Variants of an antibody Fv against F0F1 ATP synthase subunit delta

The target was F0F1 ATP synthase subunit delta from Enterobacterales.

Target sequence: MSEFVTVARPYAKAAFDFAVEHNSVERWQDMLAFAAEVTKNDQMAELLSGALAPETLSEAFIAICGEQLDENGQNLIKVMAENNRLKVLPDVLGAIHSPARGQ

Starting Fv, numbered sequentially along each chain: VH: QVQLQQSGPRLVRPSQTLSLTCAISGDSDNTKKAFWSWIRQSPSRGLEWLGRTIYFIKFFNYYAVSVKSRITVNPDTSRNQFTLQLNSVTPEDTALYYCARSDVSGRNNRPFAYWGQGTLVTVSS VL: QSALTQPASVSGSPGQSITISCTGTSSDVERYNSVSWYQQHPDKAPKVLLYDVSKRPSGVSSRFSGSKSGNTASLTISGLQAEDQADYHCSSLTSNLEIVFGGGTKLTVL

Folding the sequences together gives this model.
């Protein structure tokens, strides 16, 4: 049941630590909120089905997110696609919103 | 220079399928990511985005909820064209139809940077 | 009706500055930096003026600028000219990955 939450925590910590270091927490929250909405959209199911190679999947996902991701957000998507973790993005967002408790 | 040229019938009867084609020319960089979109404009609803496809992701289409049960966008990247099919049309589908291309890069998007000339489609008996 | 609210019309005299607002009925304008602005002359296709709230494509005059505050984006046209008389549309992404447009604003140059 909470397997996605457990998998999401390392990504959330990495993003949050980067965001704090670069004074960009609000930017990261906005980027992750949009990316999480992409994963929850019913028209995205075929894209996220696991049928695409990681490089193609990340390229498509980044194109869909467009202006909502800066270079750092795009790099997170690439890493998550390589590890087949894009579908945990909603849980990454949840962990970012509660960083003190995600230690 | 990128140009979008539209073609298709201007009169369609209710319950039939509206079909339009958009041909893209002057684009020498076919490796760039792009969205190909259809947008329509009517006096009552203004500009209305209908849907899009990604240039080189086959079978990925994303449609506005209001039309997703009736719409298909078909890319043909070998001819640098894409089509709109809108099924079961009614007079409310009467509008000026545009195709548009958005430039997409890893760093910046330029939404609807290029537009076709527009095709006024009338749906009436 | 429209997910983005624009004034139906605005007017100004040559040389003045005017501002056109675009307010979301949801929080999408506030949450995302995706507002774009399009100029449309009669019987012509729209032309992109600004994207990502304030970015201007090459070839678009620096008289056009954009900003947002809260859930309202603004297009400002400085040094108003007769050729600026047109319809102006805003657009934004939504959380459903749709593109929505405002109802449009008719600018009259007096």
């Amino acid at each position: 049941m909470s397997e996605f939450v457990t998998v999401a925590r390392p990504y959330a910590k990495a993003a949050f630590d980067f965001a704090v270091e670069h004074n960009s927490v609000e930017r990261w929250q906005d980027m992750l909120a949009f990316a999480a909405e992409v994963t929850k959209n019913d028209q995205m199911a075929e894209l996220l089905s696991g049928a695409l190679a990681p490089e193609t999947l990340s390229e498509a996902f980044i194109a869909i997110c467009g202006e909502q991701l800066d270079e750092n957000g795009q790099n997170l998507i690439k890493v998550m696609a390589e590890n087949n973790r894009l579908k945990v993005l909603p849980d990454v967002l949840g962990a970012i919103h509660s960083p003190a408790r995600g230690q | 220079q990128v140009q979008l040229q539209q073609s298709g019938p201007r009169l369609v009867r209710p319950s039939q399928t509206l079909s339009l084609t958009c041909a893209i020319s002057g684009d020498s960089d076919n490796t760039k990511k792009a969205f190909w979109s259809w947008i329509r404009q009517s006096p009552s609803r203004g500009l209305e985005w209908l849907g899009r496809t990604i240039y080189f992701i086959k079978f990925f289409n994303y449609y506005a909820v209001s039309v997703k049960s009736r719409i298909t966008v078909n890319p043909d990247t070998s001819r640098n064209q894409f089509t709109l099919q809108l099924n079961s049309v009614t007079p409310e589908d009467t509008a000026l139809y545009y195709c548009a291309r958005s430039d997409v890069s890893g760093r910046n998007n330029r939404p609807f940077a290029y537009w076709g000339q527009g095709t006024l489609v009338t749906v009436s008996s | 009706q429209s997910a983005l609210t624009q004034p139906a019309s605005v007017s100004g005299s040559p040389g003045q500055s005017i501002t056109i607002s675009c307010t979301g009925t949801s929080s999408d304008v506030e949450r995302y930096n995706s507002v774009s602005w399009y100029q449309q002359h009669p019987d012509k296709a729209p032309k992109v003026l600004l994207y990502d709230v304030s970015k201007r494509p090459s070839g678009v005059s620096s008289r056009f600028s954009g900003s947002k505050s809260g859930n309202t984006a603004s297009l400002t046209i400085s040094g108003l000219q007769a050729e600026d008389q047109a319809d102006y549309h805003c657009s934004s992404l939504t959380s459903n990955l749709e593109i929505v447009f405002g109802g449009g604003t008719k600018l009259t140059v007096l």

All structures and changes in binding described here were computed, and none was measured.

The first round combined heavy-chain V104T with light-chain S34Y. The valine, in CDR-H3, rested on target A63, while the serine, in CDR-L1, only grazed target Q68. The variant ranked far lower than the start and could not be placed reliably on the target. Threonine may have brought a hydroxyl into a nonpolar contact, or tyrosine may have needed more room than serine left.

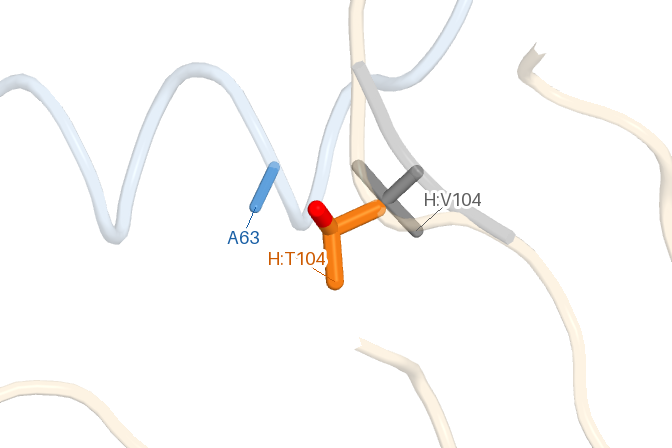
Heavy-chain V104T beside target A63, with the old side chain in gray, the new one in orange and the target in blue. In every panel, a dashed line is a polar contact in that particular model; some don't hold up in repeat predictions, and the text doesn't count them.

Round two made two heavy-chain swaps in CDR-H3, G106Q and N109Y. The glycine had no lasting contact, and the asparagine lightly touched target E67. This pair also ranked far lower. No dependable complex emerged, possibly because the loop needed the flexibility of glycine or could not house larger side chains.

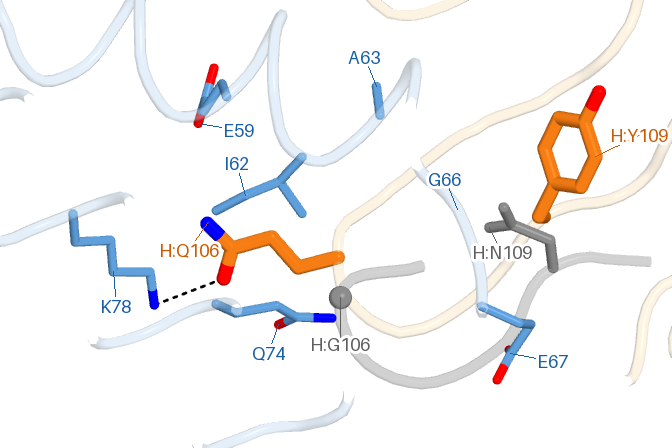
Heavy-chain G106Q and N109Y with nearby target residues, including A63, G66, E67 and Q74.

In round three, heavy-chain R52V accompanied light-chain T94L and N96H. The arginine brushed target I64, the threonine had no steady partner, and the asparagine made a backbone hydrogen bond to target N41. The result ranked lower than the start. Its binding mode was uncertain, so the contacts could not show which swap was responsible.

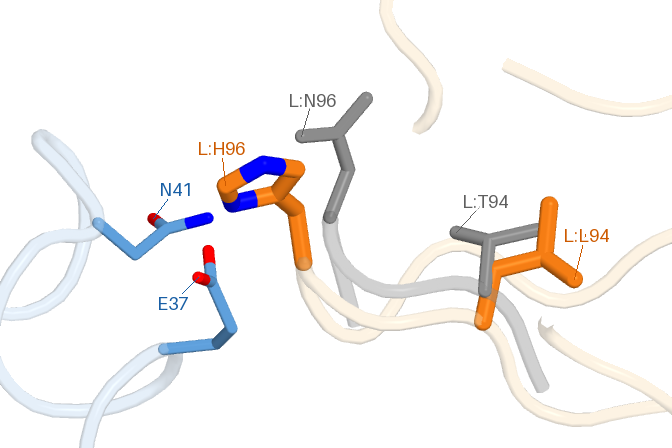
Light-chain N96H and T94L near target E37 and N41, with the variant laid onto the earlier pose.

Round four tested heavy-chain R52P and N61D in CDR-H2, where the old residues just reached target I64 and Q43, respectively. The variant ranked far lower, with no reliable placement. Proline may have distorted the backbone, and aspartate added negative charge near an already acidic part of the target.

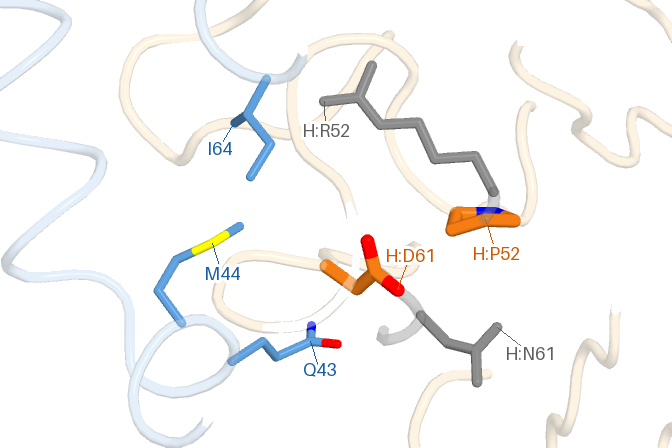
Heavy-chain N61D and R52P, superposed on the earlier pose, with target Q43, M44 and I64.

Round five paired heavy-chain I57V with light-chain L97S. The isoleucine lay against target A60, and the leucine, in CDR-L3, sat among target F34, V38, N41 and M44. Together the swaps ranked far lower, and the complex was poorly defined. A small polar serine probably left that largely hydrophobic patch unfilled, although its effect was not separated from that of the valine.

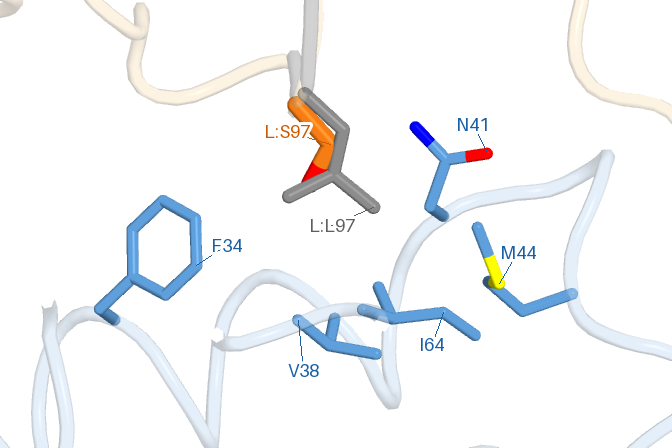
Light-chain L97S, laid onto the earlier pose, among target F34, V38, N41, M44 and I64.

Round six introduced heavy-chain F35D and R52I with light-chain R31Y. The phenylalanine covered target A63, while the heavy-chain and light-chain arginines skimmed target I64 and A33, respectively. This variant ranked lower, leaving the start as the best design so far. The Fv was modelled in a different pose, where the aspartate formed a hydrogen bond to target Y11 and a salt bridge with target R85. The isoleucine had no steady contact, and the tyrosine grazed target M1. Exchanging an aromatic ring for a charge may have disfavored the original site.

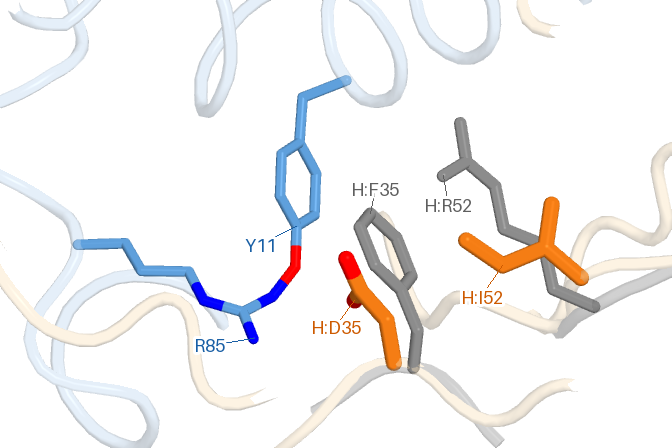
Heavy-chain F35D and R52I with target Y11 and R85, the old binder laid onto the new pose.

Round seven combined heavy-chain N61S with light-chain N96Q. The first asparagine lightly touched target Q43, and the second made the backbone hydrogen bond to target N41. The pair ranked higher and became the best design so far. Serine still only brushed target Q43, and glutamine kept just a faint contact with target N41. Elsewhere, heavy-chain K58 gained a salt bridge with target E46, heavy-chain I57 moved from target A60 to T56, and heavy-chain I54 and F60 left target I64. The gain may have come from this resettling of CDR-H2, since the swapped residues' own contacts did not explain it.

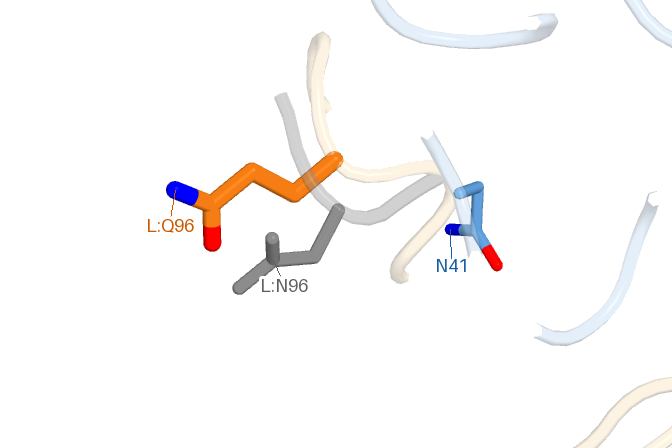
Light-chain N96Q beside target N41.

On that background, round eight made heavy-chain F35L and light-chain R31Y. Here the phenylalanine lay across target A63 and I64, and the arginine formed a salt bridge with target D30. The variant ranked far lower and had no trustworthy pose. Leucine may have covered the helix less well than a flat ring, and tyrosine could not replace the charge pairing.

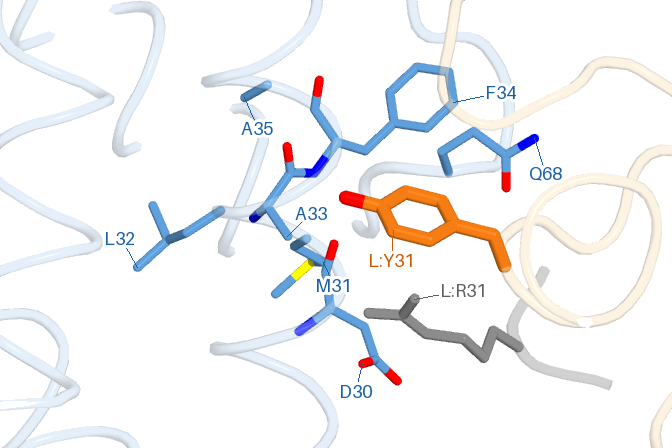
Light-chain R31Y, laid onto the earlier pose, near target residues including D30, A33, F34 and Q68.

Round nine brought three heavy-chain swaps, F60Y, N108R and N109Y. The phenylalanine nestled against target E46, L47 and L52. Both asparagines grazed target E67, and the second also approached target A63 and G66. The combination ranked far lower, and its position on the target was unresolved. A hydroxyl beside the target leucines or crowding in CDR-H3 could each have contributed.

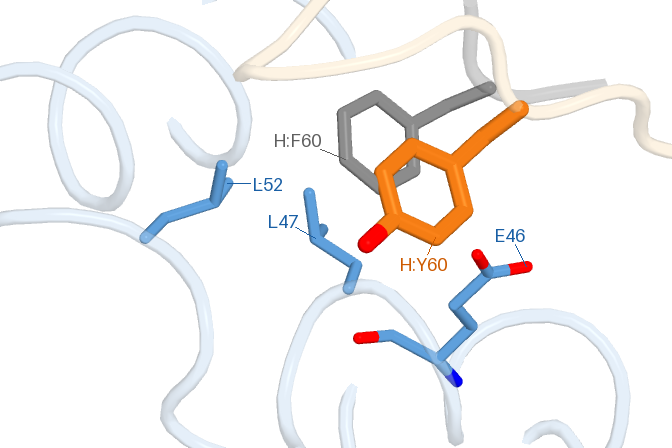
Heavy-chain F60Y, superposed on the earlier pose, with target E46, L47 and L52.

Round ten joined heavy-chain R52Y to light-chain D52E. The arginine had only marginal contact with target I64, while the aspartate lay against target E67 despite their like charges. The variant ranked lower. It adopted another pose, with the tyrosine on target P10 and the glutamate on target E3. The ring may have fitted the original interface poorly, and a longer acid would have retained the charge repulsion there.

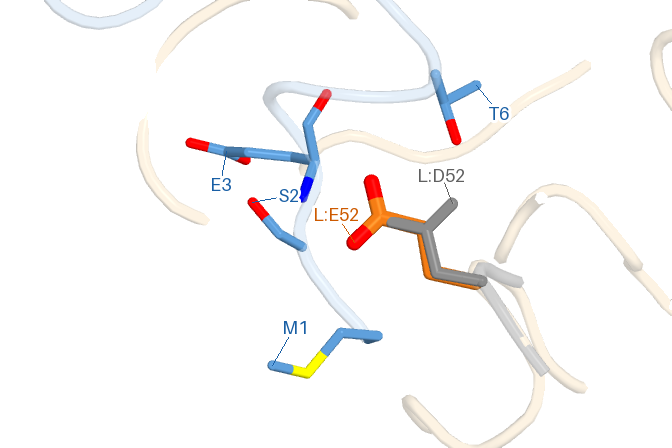
Light-chain D52E with target M1, S2, E3 and T6, the old binder laid onto the new pose.

In round eleven, heavy-chain F35P and F56W came with light-chain R31N. Heavy-chain F35 covered target A63 and I64, heavy-chain F56 lay along target T56, E59, A60 and A63, and the arginine paired with target D30. These swaps ranked far lower and yielded no convincing complex. Plausible causes included the loss of one ring, the enlargement of another against the helix, and the missing salt bridge.

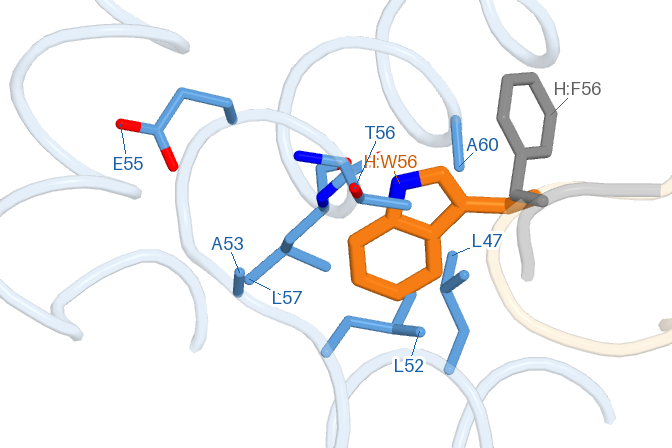
Heavy-chain F56W, laid onto the earlier pose, near target residues including L52, T56 and A60.

Round twelve tested heavy-chain K58Y and F60A. The lysine formed the salt bridge with target E46, next to the phenylalanine's contact with target E46, L47 and L52. The design ranked far lower and could not be positioned with confidence. Removing both the positive charge and the neighboring hydrophobic ring probably cost CDR-H2 its hold on this patch.

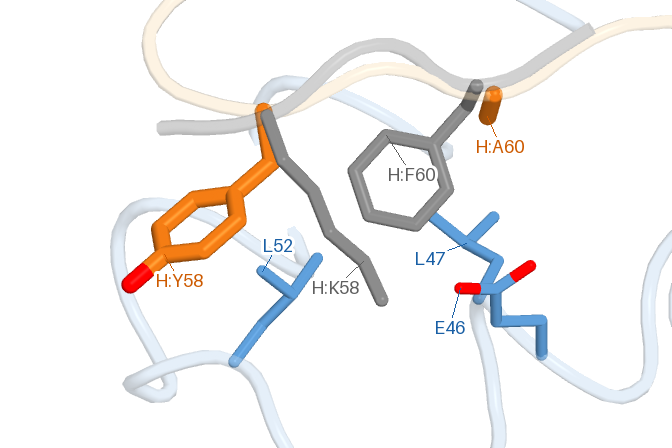
Heavy-chain F60A and K58Y, superposed on the earlier pose, with target E46, L47 and L52.

Round thirteen combined heavy-chain F60Y, S61L and V104H. The phenylalanine occupied that same patch, the serine skimmed target Q43, and the valine rested on target A63. Again the variant ranked far lower, with an uncertain pose. Histidine, like threonine earlier, may have been too polar for the contact with alanine. Heavy-chain F60Y had now appeared in two steep declines, but never alone.

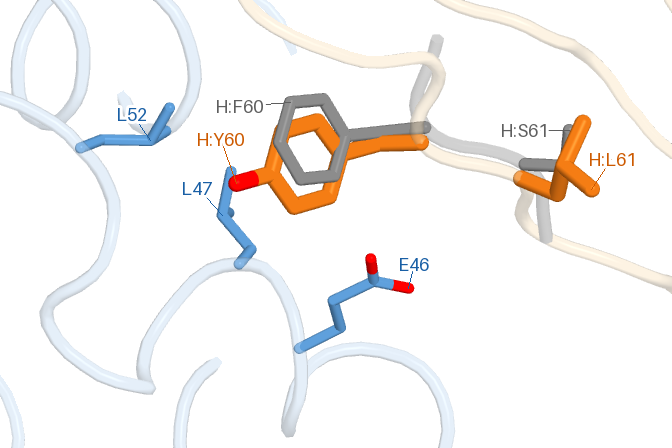
Heavy-chain F60Y and S61L, laid onto the earlier pose, with target E46, L47 and L52.

Round fourteen paired heavy-chain D29V with light-chain Q96H. The aspartate, in CDR-H1, had no steady contact, and the glutamine just reached target N41. This variant ranked higher, and both swaps were carried forward. Histidine leaned on target E37 and restored the backbone hydrogen bond to target N41, while valine found no lasting partner. Heavy-chain K32 gained a salt bridge with target E59, heavy-chain Y62 met target I64, and light-chain S34 settled on target Q68, although light-chain L97 lost target F34. Histidine may have seated CDR-L3 better, and removing an acid may have eased the approach to an acidic surface.

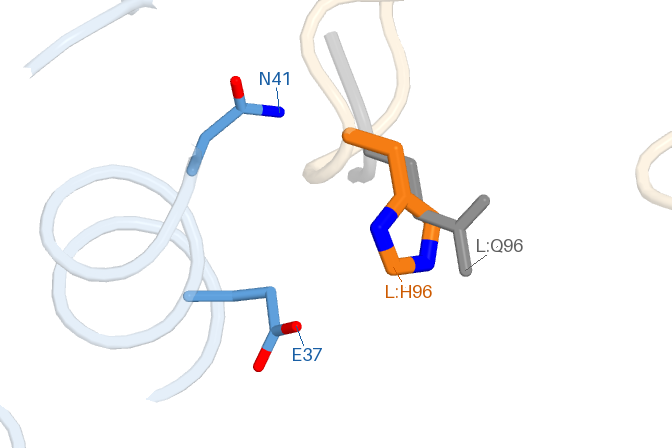
Light-chain Q96H with target E37 and N41.

Round fifteen made heavy-chain I57E and S61N with light-chain H96N. The isoleucine lay on target T56, the serine brushed target Q43, and the histidine engaged target E37 and N41. The combination ranked higher and became the best design so far. Glutamate lay against target L52 and T56 and hydrogen-bonded to the threonine. Both asparagines were returns to the starting residues, and they kept the faint contact with target Q43 and the backbone bond to target N41. Heavy-chain I54 regained target I64, and heavy-chain N109 hydrogen-bonded to the backbone of target A63. Glutamate plausibly suited this spot because its methylene groups could pack while its carboxylate accepted a hydrogen bond.

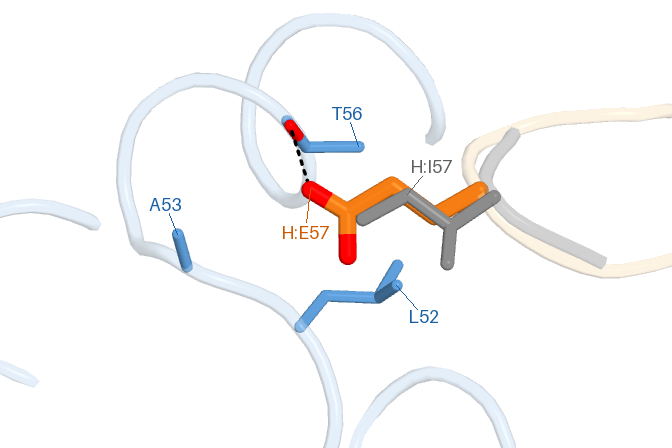
Heavy-chain I57E with target L52, A53 and T56.

Round sixteen combined heavy-chain E57V with light-chain D52N and L93I. The glutamate contacted target L52 and T56, the aspartate lay against target E67, and the leucine rested on target F34. The variant ranked far lower. Valine kept only target L52, isoleucine scarcely reached target F34, and heavy-chain I54 lost target I64. These losses apparently outweighed a new hydrogen bond from the asparagine to target E67.

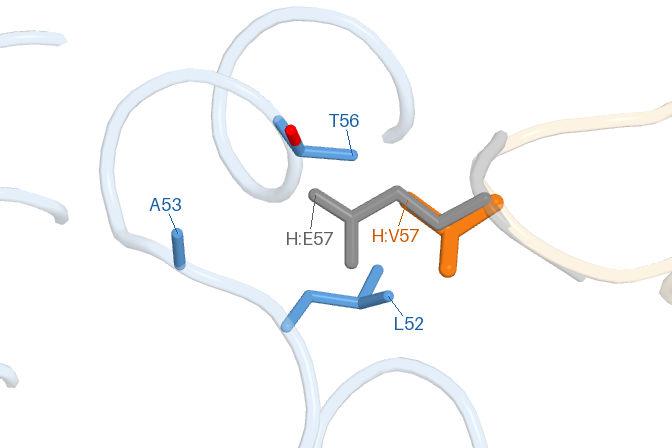
Heavy-chain E57V with target L52, A53 and T56.

Round seventeen replaced two arginines through heavy-chain R110L and light-chain R31H. The first had no steady contact, and the second now lay against target D30 without a salt bridge. The ranking was essentially unchanged, and neither swap was kept. Leucine also lacked a partner, while histidine grazed target D30, A33 and F34, suggesting that neither arginine was essential in this design.

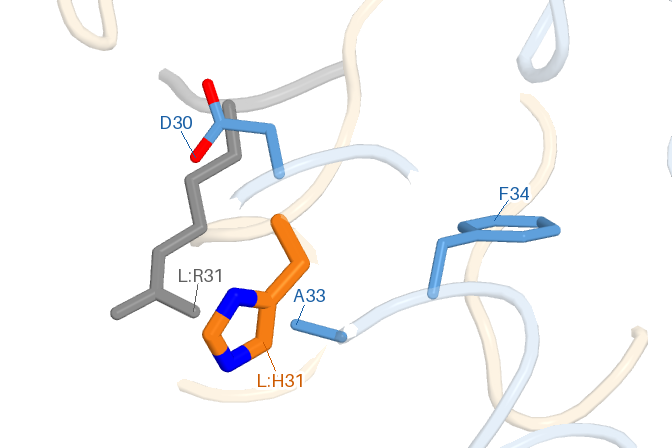
Light-chain R31H with target D30, A33 and F34.

Round eighteen tested heavy-chain R110Y and light-chain S95R. The old arginine made no lasting contact, and the serine sat against target F34 and E37. This variant ranked about level with the best design so far and was not retained. Tyrosine stayed free of steady contact, the new arginine kept the serine's partners, and light-chain L97 gained target I64. No salt bridge formed with target E37, which may explain why the charge brought no clear benefit.

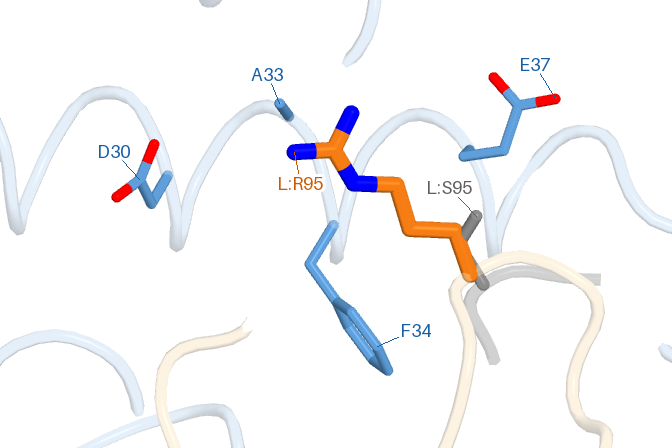
Light-chain S95R with target D30, A33, F34 and E37.

The best design overall came from round fifteen: VH: QVQLQQSGPRLVRPSQTLSLTCAISGDSVNTKKAFWSWIRQSPSRGLEWLGRTIYFEKFFNYYAVSVKSRITVNPDTSRNQFTLQLNSVTPEDTALYYCARSDVSGRNNRPFAYWGQGTLVTVSS VL: QSALTQPASVSGSPGQSITISCTGTSSDVERYNSVSWYQQHPDKAPKVLLYDVSKRPSGVSSRFSGSKSGNTASLTISGLQAEDQADYHCSSLTSNLEIVFGGGTKLTVL

It ranked far higher than the start, and its interface was predicted with confidence. Because the other retained swaps had been reversed, it differed from the start only by heavy-chain D29V and I57E, neither of which was tested alone.

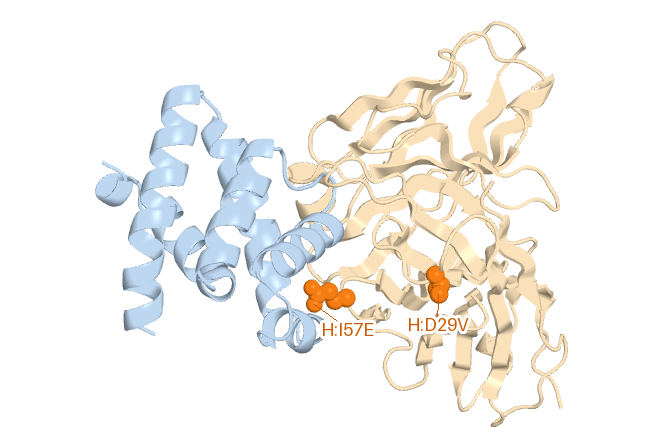
The whole final complex, with the target in pale blue, the binder in pale orange and the side chains changed by heavy-chain D29V and I57E as orange spheres.

The predictions favored a nonpolar center with polar partners around it. Aromatic heavy-chain F35, F56 and Y62 and aliphatic I54 and V104 covered the target helix from T56 to I64, while heavy-chain F60 met target L47 and L52. Light-chain Y32 and L93 lay on target F34, and light-chain L97 on target V38 and M44. Around these, heavy-chain K32, K58 and K68 paired with target E59, E46 and D42, respectively. The favored design also had a side chain able to both pack and hydrogen-bond at heavy-chain position 57 and an uncharged residue at heavy-chain position 29. Either asparagine or histidine at light-chain position 96 supported the backbone bond to target N41.

The predictions disfavored combinations that shrank the hydrophobic side chains or made them polar, enlarged heavy-chain G106 or N109, or replaced heavy-chain R52 despite its faint contact. They tolerated the swaps tried at heavy-chain position 110 and light-chain position 95. Since every round changed several residues, these preferences remained inferences about the individual positions.